# Editing a nanobody against a CheW-like protein

The target was a CheW-like protein from Nitrospirillum amazonense, possibly a single domain of it, and the binder was a 123-residue nanobody (VHH). Nothing was measured in the lab: all structures and outcomes were computational predictions.

Target sequence: MAEDGVLLTMERTGRERPALREVFIVVTDMSGRRHALAPSFIAGISDADDTAMNACVTLRTGAVLLITESLDALMSRLGACQR

Starting design: QVQLVETGGGLVQAGGSLRLSCVASGGTLSTYDVGWFRQAPGKERDFVAGIRRIDGKTYYQDSVKGRFTISRDNAKNTVYLQMNSLKPEDTAVYYCKAVRSSGPYSNELDSVWGRGTLVTVSS

Predicted structure:
């Protein structure tokens, strides 16, 4: 049983699972460390520098991560997770 | 700290080709993302092409897509820019840039620029 039970918001239909509201995404920073982030904890994303190949992710605490993934790619992944 | 030297610039006729090299010393270029930029007289320095270290993904400014190719040769500690079908508007000083995180607990980037190599494309 575990989790289903309650989650969450959408009404539950018997056999179809609604899209989960939020799942963690795993990103790798520019030092090679991995982070699991809830999308709702991200306060902003910008290009990390003028190459635009990497993103600077600011968290709701104000902490900053340099992620080895472009802003565009990360936004695409975040949109998929929110469905 | 890594040091970068660009070579391969010169004068070429429109429609011609050149290959630029960004050779690194004092460090291992494969631990960096690498980009090529260019600056024409009186203009700002603009991104041209880049290659990301973690997955080798390449990025190109729209005006050079299909004409320029960035590649990396880790054994030679070098990144190349193959420039084909050159046009007079490609005339610029070309710079390579290497970028990585400045350390495991730093949210800052270390970046290093080369000194540039001039490419002149005559009509």
């Amino acid at each position: 049983m575990a989790e289903d039970g309650v989650l969450l918001t959408m009404e539950r239909t018997g056999r179809e699972r609604p899209a989960l509201r939020e799942v963690f995404i795993v990103v790798t920073d520019m030092s090679g460390r991995r982070h699991a982030l809830a999308p709702s904890f991200i306060a902003g994303i910008s290009d990390a520098d003028d190459t635009a190949m990497n993103a600077c992710v600011t968290l709701r605490t104000g902490a900053v991560l340099l992620i080895t993934e472009s802003l565009d790619a990360l936004m695409s992944r975040l949109g998929a997770c929110q469905r | 700290q890594v040091q970068l030297v660009e070579t391969g610039g010169g004068l070429v006729q429109a429609g011609g080709s050149l290959r630029l090299s960004c050779v690194a010393s004092g460090g291992t270029l494969s631990t960096y993302d690498v980009g090529w930029f260019r600056q024409a007289p009186g203009k700002e320095r603009d991104f041209v092409a880049g290659i990301r270290r973690i997955d080798g993904k390449t990025y190109y400014q729209d005006s050079v897509k299909g004409r320029f190719t960035i590649s990396r040769d880790n054994a030679k500690n070098t990144v190349y820019l193959q420039m084909n079908s050159l046009k007079p508007e490609d005339t610029a000083v070309y710079y390579c840039k290497a970028v990585r995180s400045s350390g495991p607990y730093s949210n800052e980037l270390d970046s290093v620029w080369g000194r540039g190599t001039l490419v002149t494309v005559s009509s």

Residues are numbered sequentially along each chain, not by an antibody scheme.

The starting design used all three CDR loops and part of its framework. Framework residues F37 and F47 rested on target T51, with F37 also against D50, while K97 in CDR3 formed salt bridges with target D49 and D50. Binder D33, R52, I54 and Y59 gathered around target M53, N54 and T68, and binder R53 hydrogen-bonded to the backbone of target M30. Further along CDR3, S101 hydrogen-bonded to target S31, N107 lay against V64, and L109 nestled among M30, A48, D49 and L66.

## 1. R52N

R52N, in CDR2, sharply lowered predicted affinity. The arginine had hydrogen-bonded to the backbone of target M53 and leaned on T68. With the shorter, neutral asparagine, no reliable binding pose emerged, suggesting that reach or positive charge mattered here. The starting design was kept.

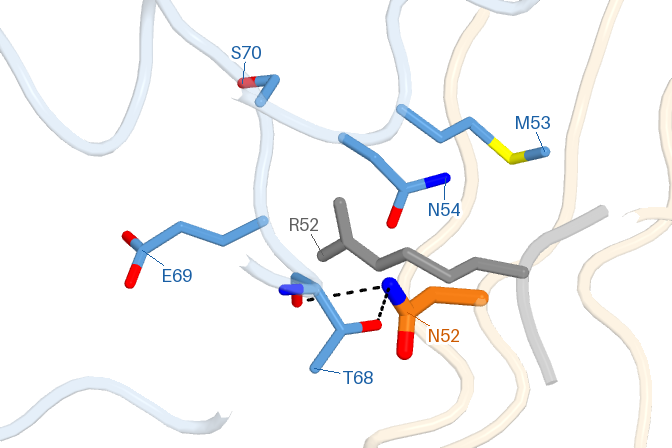
R52N near target M53, N54 and T68, with the old side chain in gray, the new one in orange and target residues in blue. Each close-up shows one of several predicted models, with close polar atoms joined by dashes; the text counts only contacts that most of the models share.

## 2. L109V

The predictions made the binder far less potent with L109V in CDR3. Leucine had spanned target M30, A48, D49 and L66, but valine reached only L66, and binder K97 lost its salt bridge to D49. Valine is also hydrophobic, so the problem was probably its shorter, β-branched shape. L109 stayed.

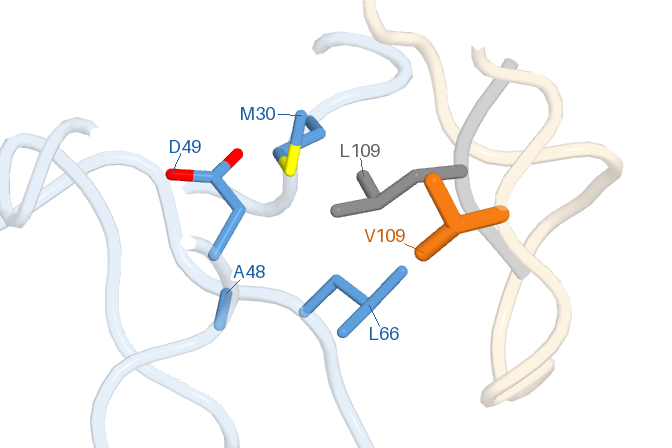
L109V with target M30, A48, D49 and L66.

## 3. D110Y

With D110Y in place, the binder appeared in the model to match the best design so far. Neither side chain at this CDR3 position made lasting contact with the target, which may be why exchanging an acid for an aromatic ring mattered so little. The edit was not carried forward.

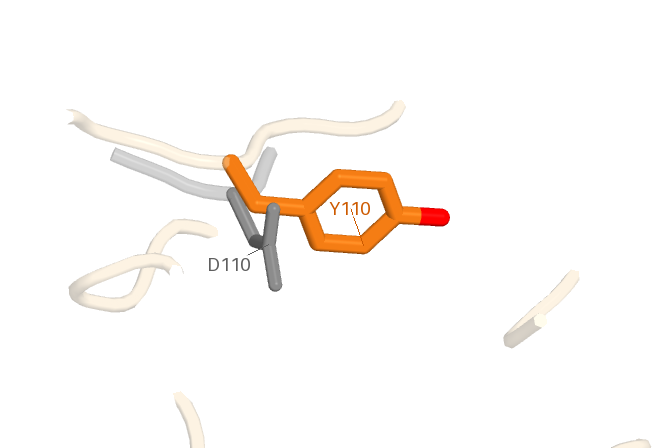
D110Y, with no target residue near enough to be drawn.

## 4. R52K

R52K left predicted affinity about unchanged. Lysine preserved the hydrogen bond to the target M53 backbone and the packing on T68. It also lay against M53 and added hydrogen bonds to target N54 and T68, without a net benefit. A long, positive side chain seemed to be what lysine and arginine offered and asparagine lacked. R52 was retained.

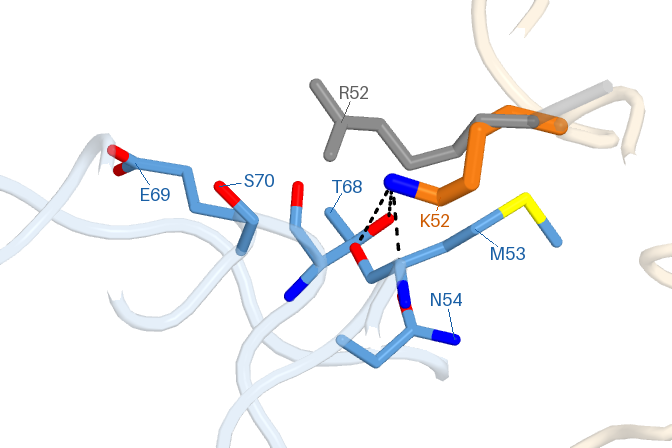
R52K beside target M53, N54 and T68.

## 5. I54L

I54L, in CDR2, was predicted to make the binder more potent. Isoleucine had touched only target T68, whereas leucine also reached M30 and G32. The two are isomers, but leucine branches farther from the backbone, which probably placed its methyl groups where they could cover more of this surface. This became the best design so far.

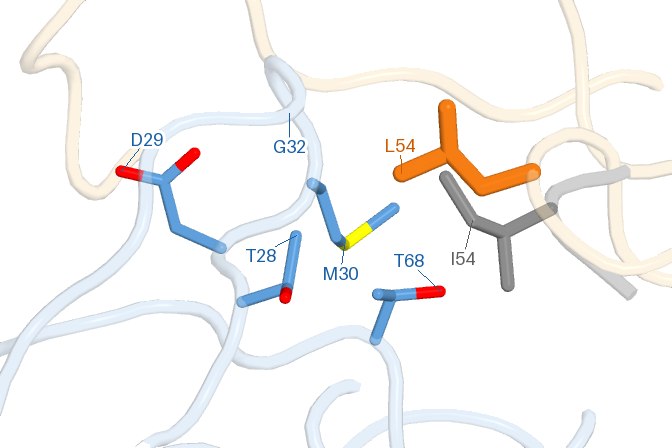
I54L with target M30, G32 and T68.

## 6. D33N

Carrying D33N in CDR1, the binder was predicted to fall far short of the best design so far. The aspartate had hydrogen-bonded to target N54, and the variant found no dependable pose. Asparagine is nearly the same size, so the loss pointed to the carboxylate's charge or its strength as a hydrogen-bond acceptor. D33 stayed.

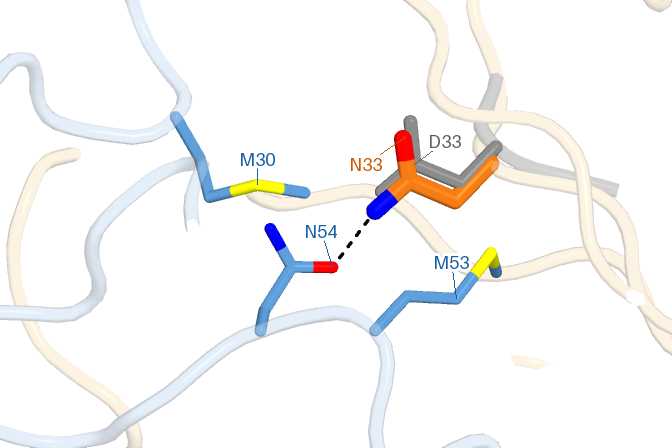
D33N near target M30, M53 and N54.

## 7. R52N

R52N, now alongside L54, caused a large drop in computed affinity. Asparagine kept a hydrogen bond that arginine made to target T68 in this background, but lost the packing there and the bond to the M53 backbone. Binder D33 gained contact with M53, while L54 slipped off M30. The shorter side chain apparently could not bridge M53 and T68, and the edit was dropped.

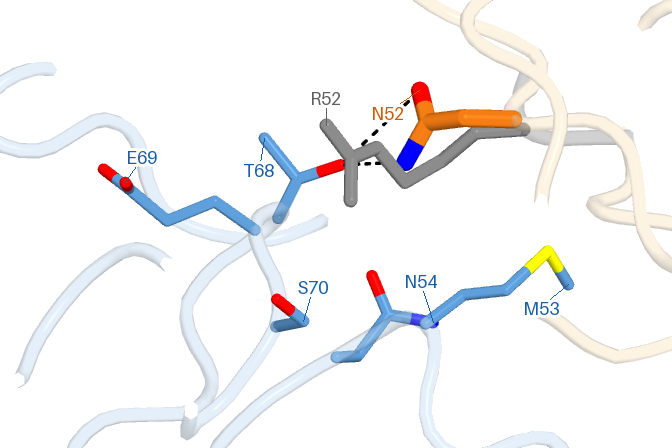
R52N in the L54 background, near target M53, N54 and T68.

## 8. G50Y

G50Y, in CDR2, was expected to leave the binder much less potent. Glycine had only grazed target M53, while tyrosine pressed against it and hydrogen-bonded to target N54. Binder F47 shifted from T51 to M53 and K97 picked up T51, but D33 lost its bond to N54 and F37 lost target D50. The ring seemed to win its contacts by displacing established ones. G50 was kept.

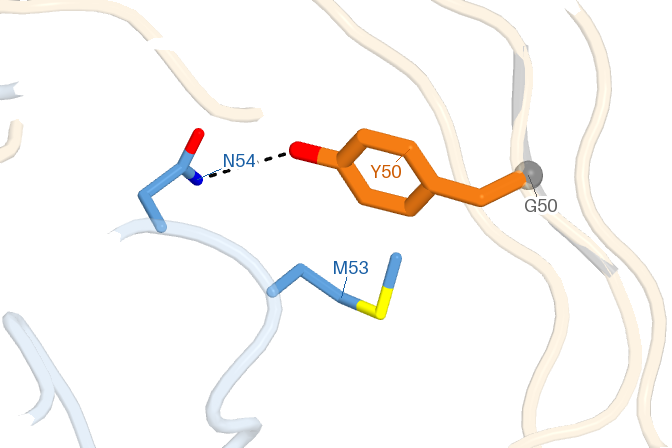
G50Y with target M53 and N54, the old binder laid onto the new pose.

## 9. V99H

With V99H in CDR3, the modelled binder performed far below the best design so far. Valine had sat at the edge of contact with target M30 and D49, and histidine gave no trustworthy pose. A larger, polar ring may not have fitted that space, though no contacts were available to confirm it. V99 stayed.

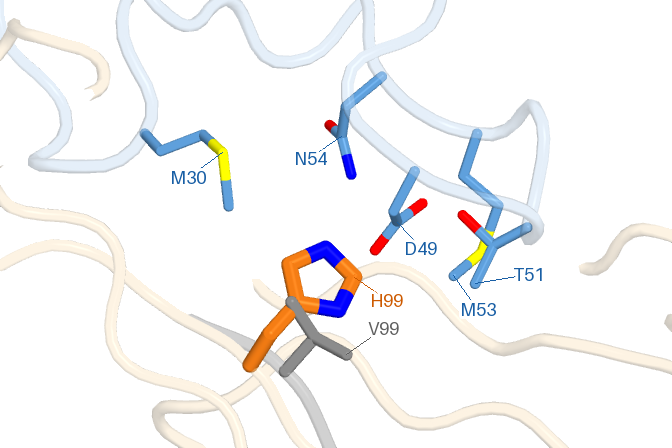
V99H near target M30, D49 and M53.

## 10. G103R

G103R lowered predicted affinity. The backbone of this CDR3 glycine had hydrogen-bonded to target S31, whereas arginine made no persistent contact. Glycine allows backbone angles that other residues resist, so the edit may have reshaped the loop. It was not kept.

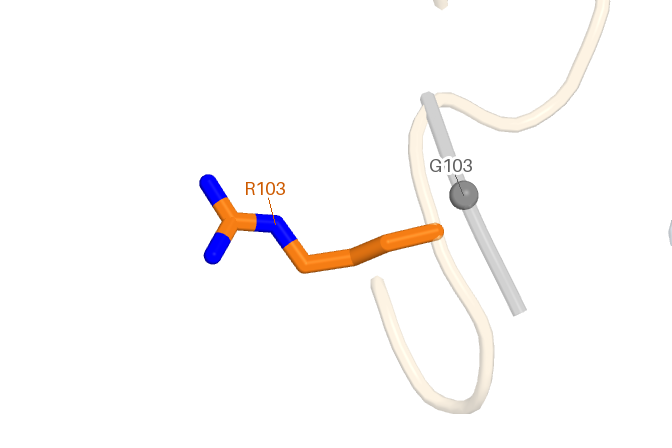
G103R, with no target residue within drawing range.

## 11. D33S

The model rated the binder far less potent with D33S. The aspartate that had bonded to target N54 gave way to a small hydroxyl side chain, and no convincing pose formed. Serine and asparagine can both hydrogen-bond, yet neither substituted, strengthening the inference that the carboxylate mattered. D33 was retained.

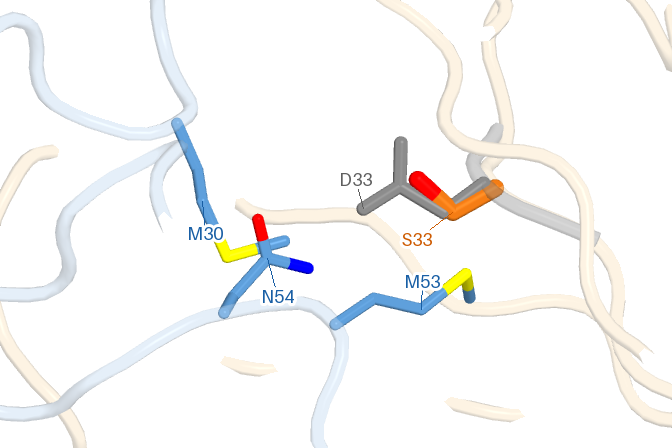
D33S beside target M30, M53 and N54.

## 12. R52W

With R52W in place, the binder was predicted to trail the best design so far by a wide margin. Arginine had linked the target M53 backbone to T68, but tryptophan yielded no reliable pose. Size alone evidently did not suffice, since the rigid, neutral ring lacks the flexible reach and charge of arginine and lysine. R52 stayed.

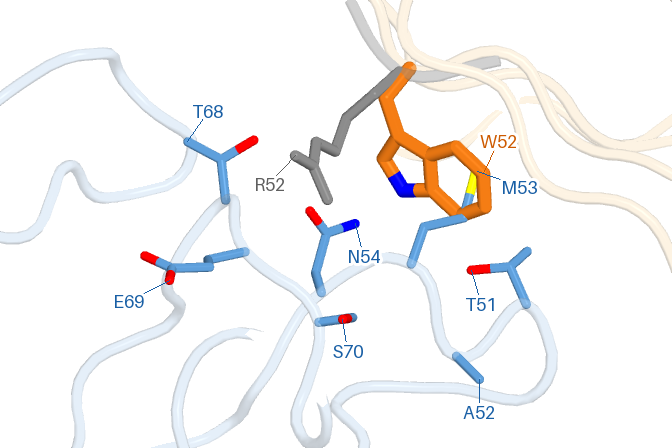
R52W near target M53, N54 and T68, the variant laid onto the earlier design's pose.

## 13. G50Q

G50Q cut computed affinity steeply. Where glycine had just brushed target M53, glutamine left the complex without a dependable pose. Both an aromatic and a flexible polar side chain had now fared badly, suggesting little spare room here. The glycine was kept.

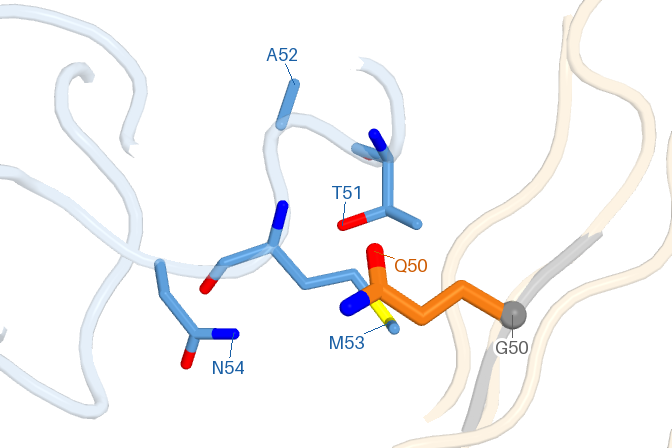
G50Q near target T51, M53 and N54, the variant laid onto the earlier design's pose.

## 14. S101R

S101R, in CDR3, was predicted to render the binder less potent. Arginine kept serine's hydrogen bond to target S31, added a salt bridge to D29 and packed against M30, while the binder P104 backbone gained a bond to S31. However, it also brought positive charge close to target R33. Repulsion or added bulk may have outweighed the gains, and the edit was dropped.

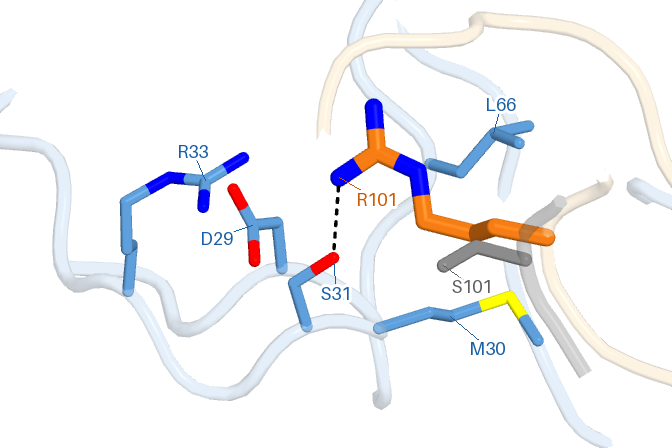
S101R with target D29, M30, S31 and R33.

## 15. S106N

With S106N in CDR3, the binder appeared in the predictions to outbind the best design so far. Serine had scarcely reached target L66, while asparagine settled against S31. The somewhat longer, neutral side chain plausibly added contact with that loop without placing a charge near target R33. This became the best design so far, carrying I54L and S106N.

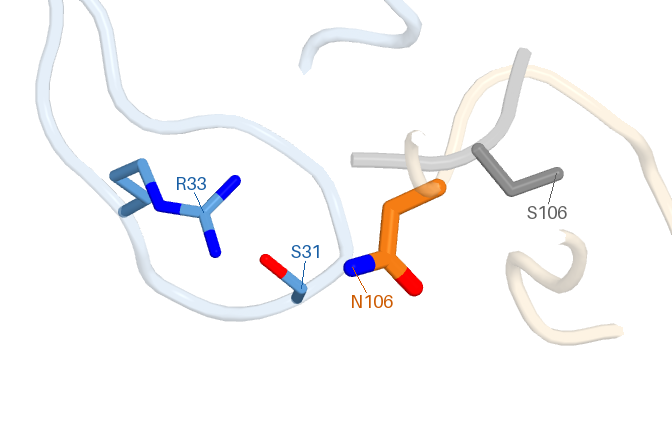
S106N with target S31 and R33.

## 16. S101R

S101R, now alongside N106, greatly reduced predicted affinity. In this background serine only skimmed target M30, S31 and L66, and arginine gave no credible pose. With N106 against S31, there may have been less room for a long side chain, though the contacts did not establish this. S101 stayed.

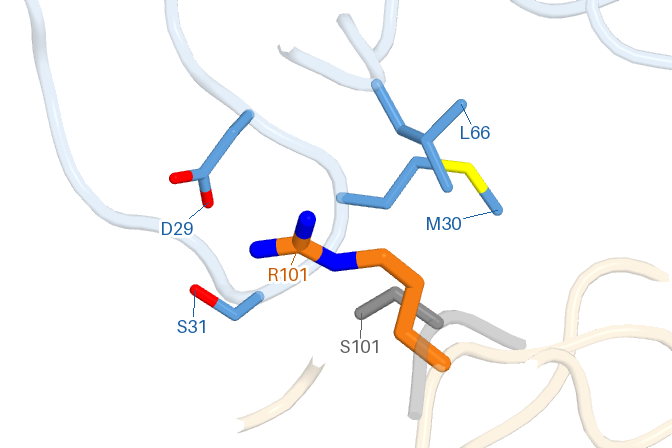
S101R near target D29, M30, S31 and L66, the variant laid onto the earlier design's pose.

## 17. Y59G

Y59G, in CDR2, was computed to leave the binder far less potent. The tyrosine had lain against target M53, which glycine hardly reached. Binder F47 gained contact with M53 but apparently could not compensate. Aromatic rings pack well on methionine, and losing that cover probably explained the drop. Y59 was retained.

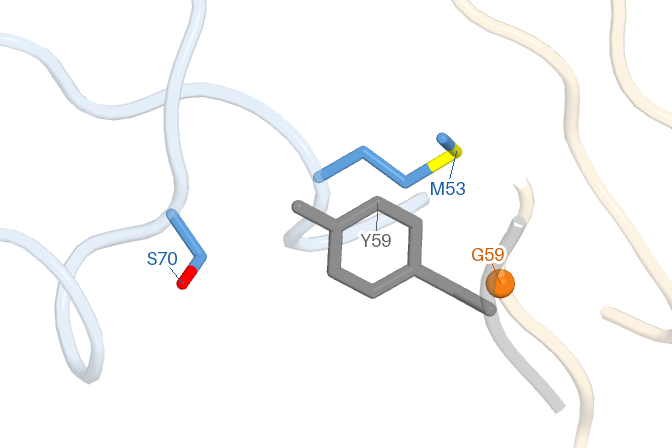
Y59G with target M53 and S70.

## The final design

The best design overall was design 15, with I54L and S106N. It was predicted to bind far better than the starting design, although its modelled interface was only moderately confident.

Final sequence: QVQLVETGGGLVQAGGSLRLSCVASGGTLSTYDVGWFRQAPGKERDFVAGIRRLDGKTYYQDSVKGRFTISRDNAKNTVYLQMNSLKPEDTAVYYCKAVRSSGPYNNELDSVWGRGTLVTVSS

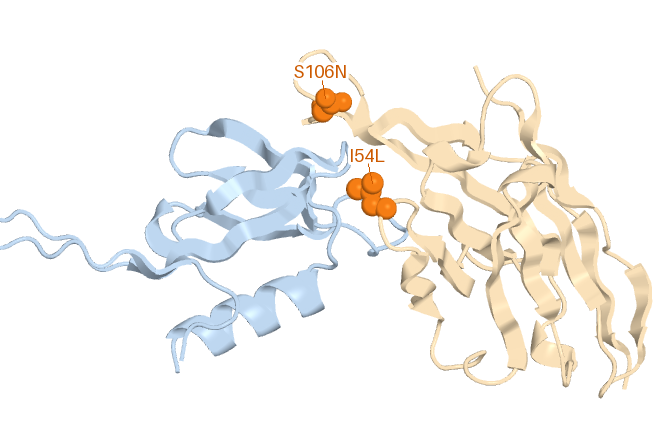
The final complex, with the target in pale blue, the binder in pale orange and the side chains that differ from the start as orange spheres.

## What this target wants from a binder

Around target M53, N54 and T68, the predictions favored a carboxylate at binder position 33, a long, positive arginine or lysine at 52, and tyrosine at 59. They also favored glycine at 50, where added side chains seemed to crowd the interface.

Around target M30, they favored leucine at binder 54, reaching also to G32 and T68, and leucine at 109, reaching also to A48, D49 and L66. Both did better than the β-branched alternative. Near target S31, they favored asparagine at 106, with the small S101 and G103 left in place.

Binder K97 paired with target D49 and D50, F37 and F47 covered T51, R53 bonded to the M30 backbone, and N107 rested on V64. These contacts were present in both the starting and final models, but those residues were never edited, so their importance remained untested.

The predictions argued against neutralizing binder 33 or 52, shrinking 59 or 109, and adding bulk at 50, 99, 101 or 103, even where the larger side chain made new contacts.